# Side-chain edits in a minibinder against ribosomal protein uS15

The target was small ribosomal subunit protein uS15.

Target sequence: MSITAERKQELIAEYATKENDTGSPEVQVAILTERINNLTDHLRGHNKDHHSRRGLLKMVGLRRRLLSYVQKEDRSRYQDLIKRLGLRK

Starting binder sequence: SSADYVKQLIELAKKYIKEESGDLKEGLKALLADLQKYLKEGDYSSAINAVLAFLTQDDFPDFEGQIQFENVMEKLMASQ

Structure prediction before any mutation:
């Protein structure tokens, strides 16, 4: 669910598509992927946490919409992004 | 009702099993088996967790049915 401010800045720096990029689809998907993984791990031990389950569903949906946007705009950009994130094998 | 939403998720899984191939098809088959089990047991919390595991495992960003699963899931979660 949560990530540290330091980790968030690391992801922004790694996935930035331009200087000062804090909001491109690449950056947003990278942050979402980290948050999704953390929340998924959390829920293995807390399977009745309904608030966290709703949050997970919303994050997965947002990530899908951002990835669909990138795919439609630039197939090569999309393929590079999903490879870097380890998504879709 | 909660059972009705799980039945809708079952029908979505059956639909996309016919249309998909590879790992996505196998993931849908595993999900279908879990949903049928949990519907019979009335264990809607486990049904929710099974769908979430499917939607987060091997994220399939080009899966055409994902938004339909999300919409029914929102209703099922709200019914809890």

All structures and binding outcomes reported here were computed, not measured.

## Round 1: Asp59

Changing binder aspartate 59 to valine left predicted affinity about the same. The loop aspartate had only grazed target Leu67, Leu87 and Arg88, whereas valine packed against both leucines and formed a backbone hydrogen bond with Arg88. The added hydrophobic contact brought no clear benefit, and the starting design remained the baseline.

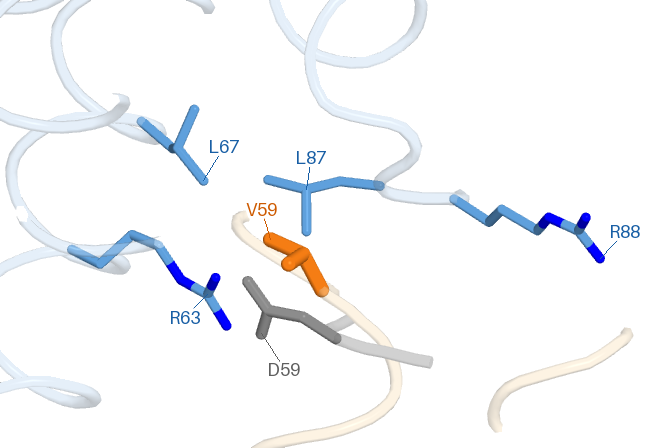
Binder aspartate 59 (gray) to valine (orange), with target Arg63, Leu67, Leu87 and Arg88 in blue. In every panel, a dashed line is a polar contact in that particular model; the text goes by what most predictions agree on, which may be fewer bonds.

## Round 2: Leu52

Computed binding went down sharply when binder leucine 52 was changed to proline, and the edit was dropped. The leucine, in helix 3, had rested against target Arg53, Leu56 and Leu57, but the variant could not be placed reliably. Proline probably both removed this packing and distorted the helix.

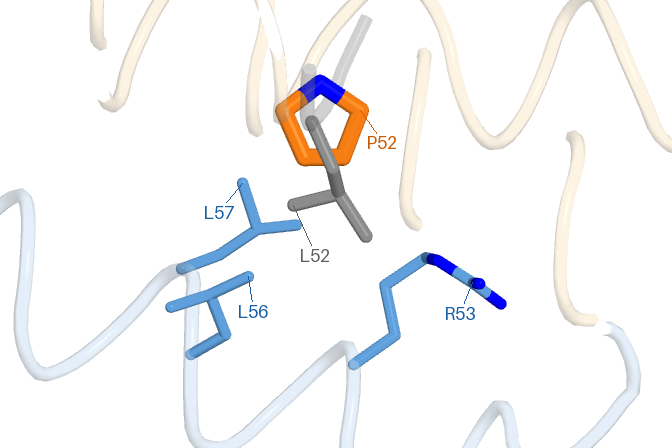
Binder leucine 52 to proline, with target Arg53, Leu56 and Leu57.

## Round 3: Met73 and Met77

Editing binder methionines 73 and 77 to tyrosine gave far lower predicted affinity, so the baseline stood. Both helix 4 methionines had contacted target Leu57, with Met77 also reaching target Arg53 and Arg54. No dependable binding arrangement remained. Rigid rings may have fitted poorly where flexible chains had lain, although neither edit was tested alone.

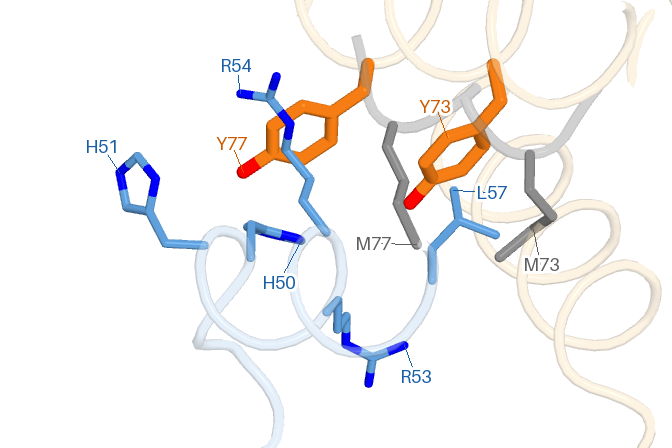
Binder methionines 73 and 77 to tyrosine, with target His50, His51, Arg53, Arg54 and Leu57.

## Round 4: Asp58

With binder aspartate 58 changed to tyrosine, predicted affinity was far higher. The loop aspartate had made no lasting target contact, while tyrosine lay against target Arg88. Binder Asp23 also gained packing and a salt bridge with that arginine, plus a backbone hydrogen bond with target Lys89. Aromatic rings pair well with arginine's flat, charged group, which may have steadied the target's tail. This variant became the baseline.

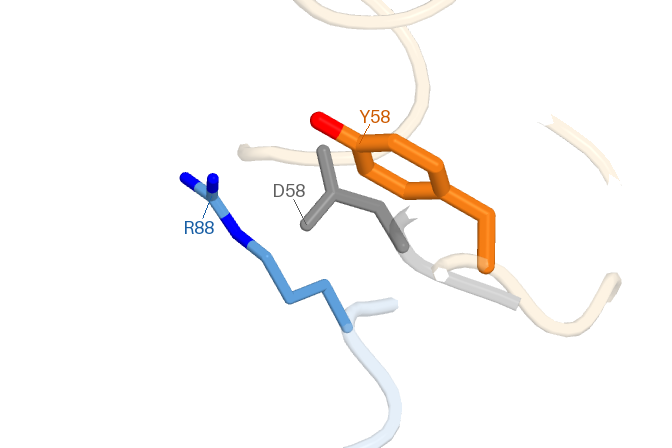
Binder aspartate 58 to tyrosine, with target Arg88.

## Round 5: Ser45 and Asp59

Binder serine 45 to glutamate, combined with aspartate 59 to tryptophan, lowered predicted affinity and was not kept. In helix 3, Glu45 replaced hydrogen bonding to target Arg53 with a salt bridge. Trp59 merely brushed target Leu87, giving up a salt bridge to target Arg64 and hydrogen bonds to target Tyr78 and Arg88. Backbone bonds from binder Asp23, Thr56 and Gln57 also vanished, and these losses apparently outweighed new contacts between helix 4 and target Arg64.

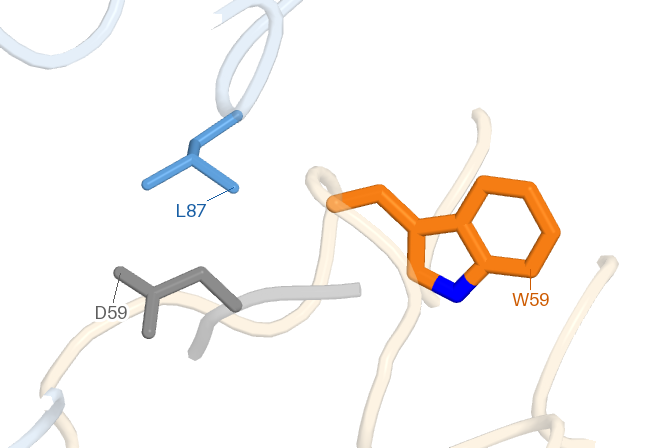
Binder aspartate 59 to tryptophan, with target Leu87 and the old binder superimposed on the new pose.

## Round 6: Met73 and Glu74

Binder methionine 73 to tryptophan and glutamate 74 to aspartate together sent computed binding steeply down, and both were discarded. The original helix 4 residues had packed against target Leu57, whereas the variant had no trustworthy bound structure. Tryptophan's bulk, or aspartate's shorter reach and weaker helix preference, could have been responsible.

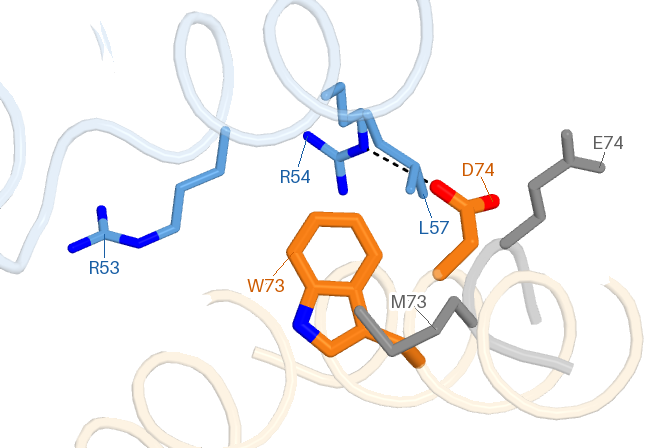
Binder methionine 73 to tryptophan and glutamate 74 to aspartate, with target Arg53, Arg54 and Leu57.

## Round 7: Asp23 and Glu70

Predicted affinity was lower after changing binder aspartate 23 to leucine and glutamate 70 to asparagine, so the baseline was retained. Leu23, in helix 2, lost the salt bridge to target Arg88 and the backbone bond to target Lys89. Asn70, in helix 4, settled against target Leu57, but binder Met73 and Met77 lost that contact. Removing the charge beside the target's basic tail plausibly contributed, though its effect was not isolated.

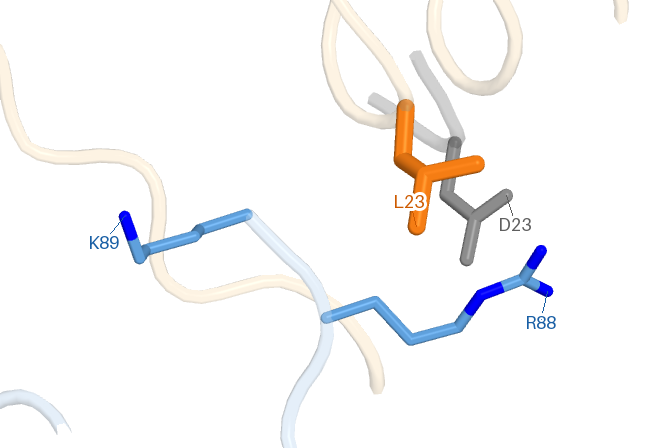
Binder aspartate 23 to leucine, with target Arg88 and Lys89.

## Round 8: Thr56

Computed binding went up on changing binder threonine 56 to alanine. This helix 3 position gave up packing against target Ile36 and Leu56 but kept its backbone hydrogen bond to target Arg63. Binder Leu55 gained a backbone bond to the same arginine, and binder Asn49 bonded to the backbone of target Asn47. The small, helix-favoring alanine may have let the helix seat better, and it was carried forward.

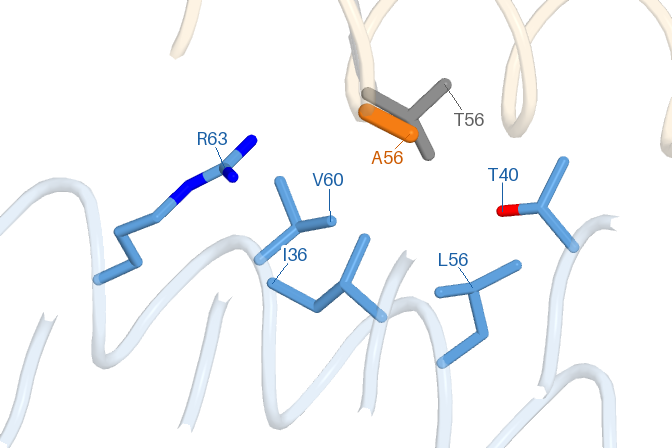
Binder threonine 56 to alanine, with target Ile36, Thr40, Leu56, Val60 and Arg63.

## Round 9: Ala56

Binder alanine 56 to glutamate made predicted affinity much lower, so alanine stayed. Glutamate pressed against target Ile36, and the backbone bond switched from target Arg63 to Arg88. Despite gains elsewhere, binder Leu24, Ser45 and Asn49 lost contacts. A long, charged side chain probably suited this largely nonpolar patch poorly.

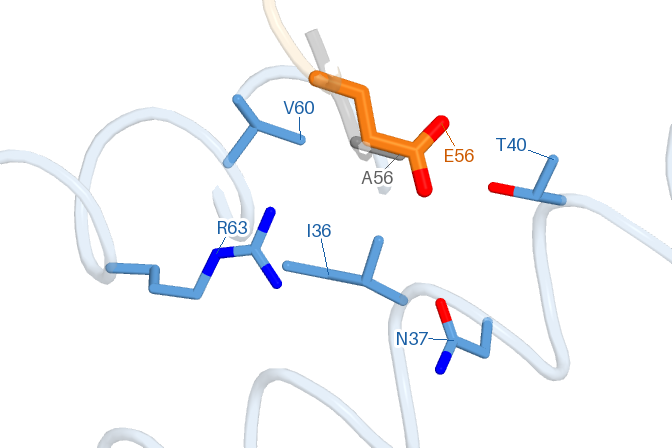
Binder alanine 56 to glutamate, with target Ile36, Asn37, Thr40, Val60 and Arg63.

## Round 10: Ser45

Computed binding held roughly steady when binder serine 45 was changed to aspartate. A hydrogen bond to target Arg53 became a salt bridge, with added packing against target Lys48 and Arg53. The cost of stripping water from the charges may have offset their attraction. The edit was not adopted.

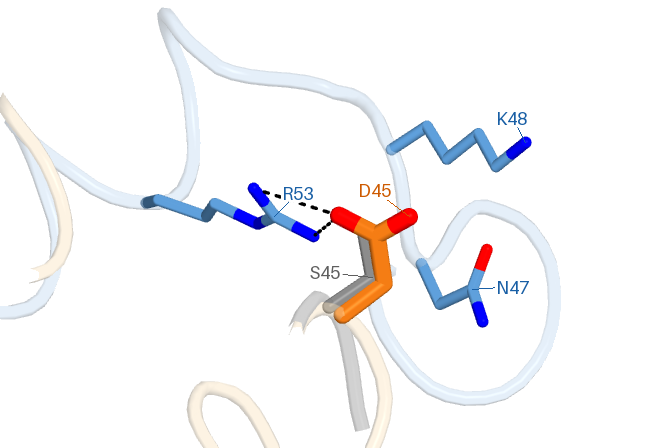
Binder serine 45 to aspartate, with target Asn47, Lys48 and Arg53.

## Round 11: Asp59 and Pro61

Changing binder aspartate 59 to glutamate and proline 61 to alanine gave higher predicted affinity, and both loop edits entered the baseline. Glu59 preserved the hydrogen bonds to target Tyr78 and Arg88 while adding packing against that tyrosine. Ala61 retained the backbone bond to target Gln71. Glutamate's extra reach, a less constrained loop, or both could have helped.

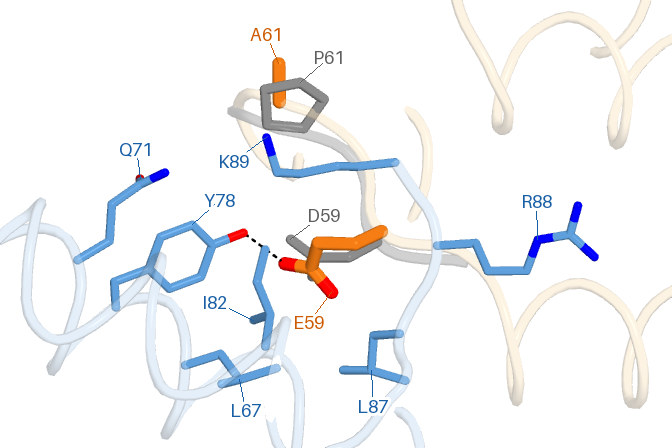
Binder aspartate 59 to glutamate and proline 61 to alanine, with target Leu67, Gln71, Tyr78, Ile82, Leu87, Arg88 and Lys89.

## Round 12: Gln66

Binder glutamine 66 to alanine made little difference to predicted affinity, and the baseline was unchanged. The helix 4 glutamine had leaned on target Arg64, which alanine scarcely reached, suggesting that this contact contributed little.

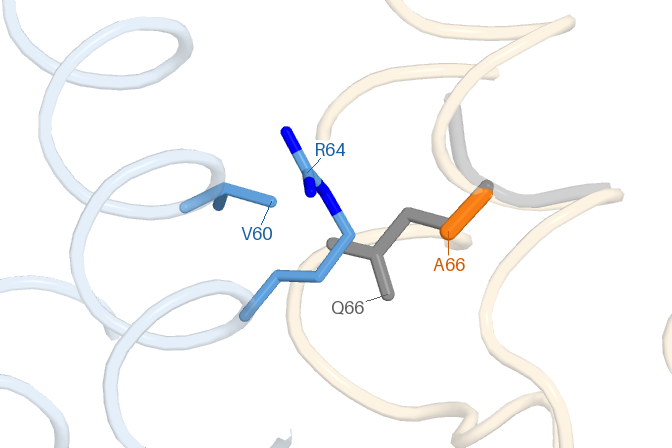
Binder glutamine 66 to alanine, with target Val60 and Arg64.

## Round 13: Glu59

When binder glutamate 59 was changed to tryptophan, computed binding went down. Tryptophan packed against target Leu67, Tyr78 and Leu87 and still hydrogen-bonded to the tyrosine, but lost the backbone bond to target Arg88. Binder Asp23 also lost its hold on target Arg88 and Lys89. As in round 5, the large ring appeared to disturb contacts with the target's tail. Glutamate was retained.

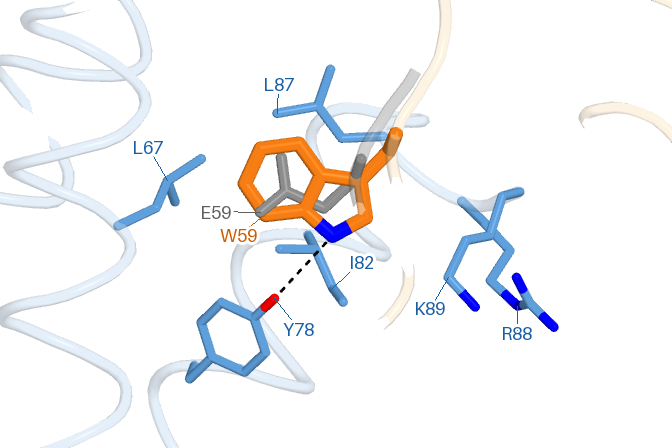
Binder glutamate 59 to tryptophan, with target Leu67, Tyr78, Ile82, Leu87, Arg88 and Lys89.

## Round 14: Ile67

Predicted affinity was essentially unchanged by editing binder isoleucine 67 to valine. Either residue packed against target Arg64 from helix 4, so isoleucine's extra carbon seemed dispensable. The baseline kept isoleucine.

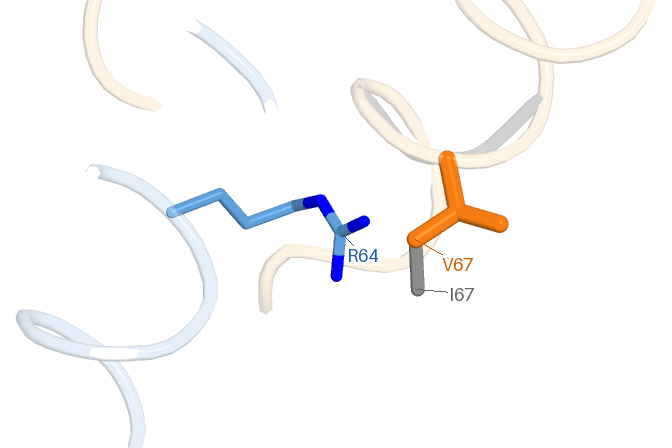
Binder isoleucine 67 to valine, with target Arg64.

## Round 15: Ala53 and Met77

Binder alanine 53 to glycine and methionine 77 to leucine left computed binding about level, and neither was carried forward. Gly53, in helix 3, lost only a faint contact with target Thr40. Leu77 covered target Arg53, Arg54 and Leu57 as methionine had, consistent with another aliphatic chain serving the same role.

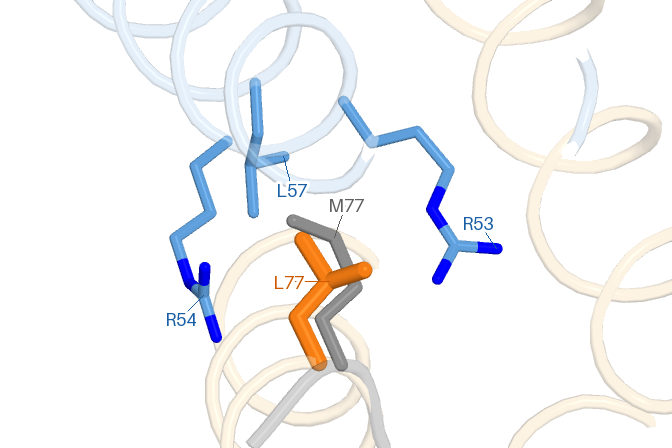
Binder methionine 77 to leucine, with target Arg53, Arg54 and Leu57.

## Round 16: Ala61 and Gln80

Changing binder alanine 61 and glutamine 80 to tyrosine resulted in lower predicted affinity, and the pair was set aside. Tyr61 kept the backbone bond to target Gln71, and the terminal Tyr80 made fuller contact with target His50. Binder Glu59 shifted its packing from target Tyr78 to Leu87, while helix 3 gained hydrogen bonds to target Arg53. These contacts did not clearly explain the decline.

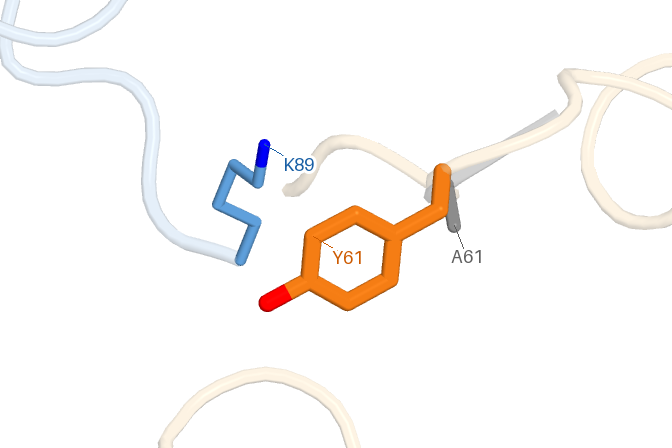
Binder alanine 61 to tyrosine, with target Lys89.

## Final design and target preferences

The best design was the round 11 baseline, whose predicted affinity was far higher than that of the start. It carried threonine 56 to alanine, aspartate 58 to tyrosine, aspartate 59 to glutamate and proline 61 to alanine, and its interface was modelled with confidence.

Final binder sequence: SSADYVKQLIELAKKYIKEESGDLKEGLKALLADLQKYLKEGDYSSAINAVLAFLAQYEFADFEGQIQFENVMEKLMASQ

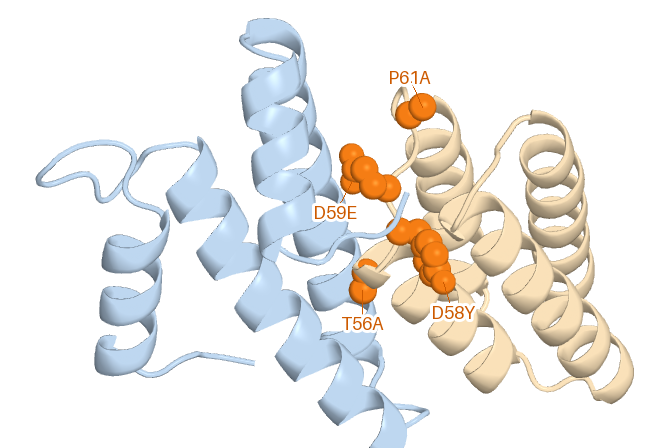
The final complex, with the target in pale blue, the binder in pale orange and side chains that differ from the start as orange spheres.

The predictions favored a binder that held the target's Arg88 and Lys89 tail, using an aromatic ring at binder position 58, an acid at 23 and backbone hydrogen bonds. They also favored a small residue at binder position 56, and glutamate at 59, against target Tyr78, together with alanine at 61. Aliphatic side chains at binder positions 52, 73 and 77 covered the patch around target Leu57. Binder Phe63, which was never edited, packed broadly around target Leu67 and Tyr78.

Modest changes were tolerated at binder positions 45, 53, 66, 67 and 77. The predictions disfavored proline at 52, glutamate at 56 and tryptophan at 59. On the evidence of paired edits only, they also disfavored aromatics at 73 and 77, tyrosines at 61 and 80, and loss of the acids at 23 and 70. Extra packing did not raise predicted affinity when it came at the expense of the bonds to the target's tail.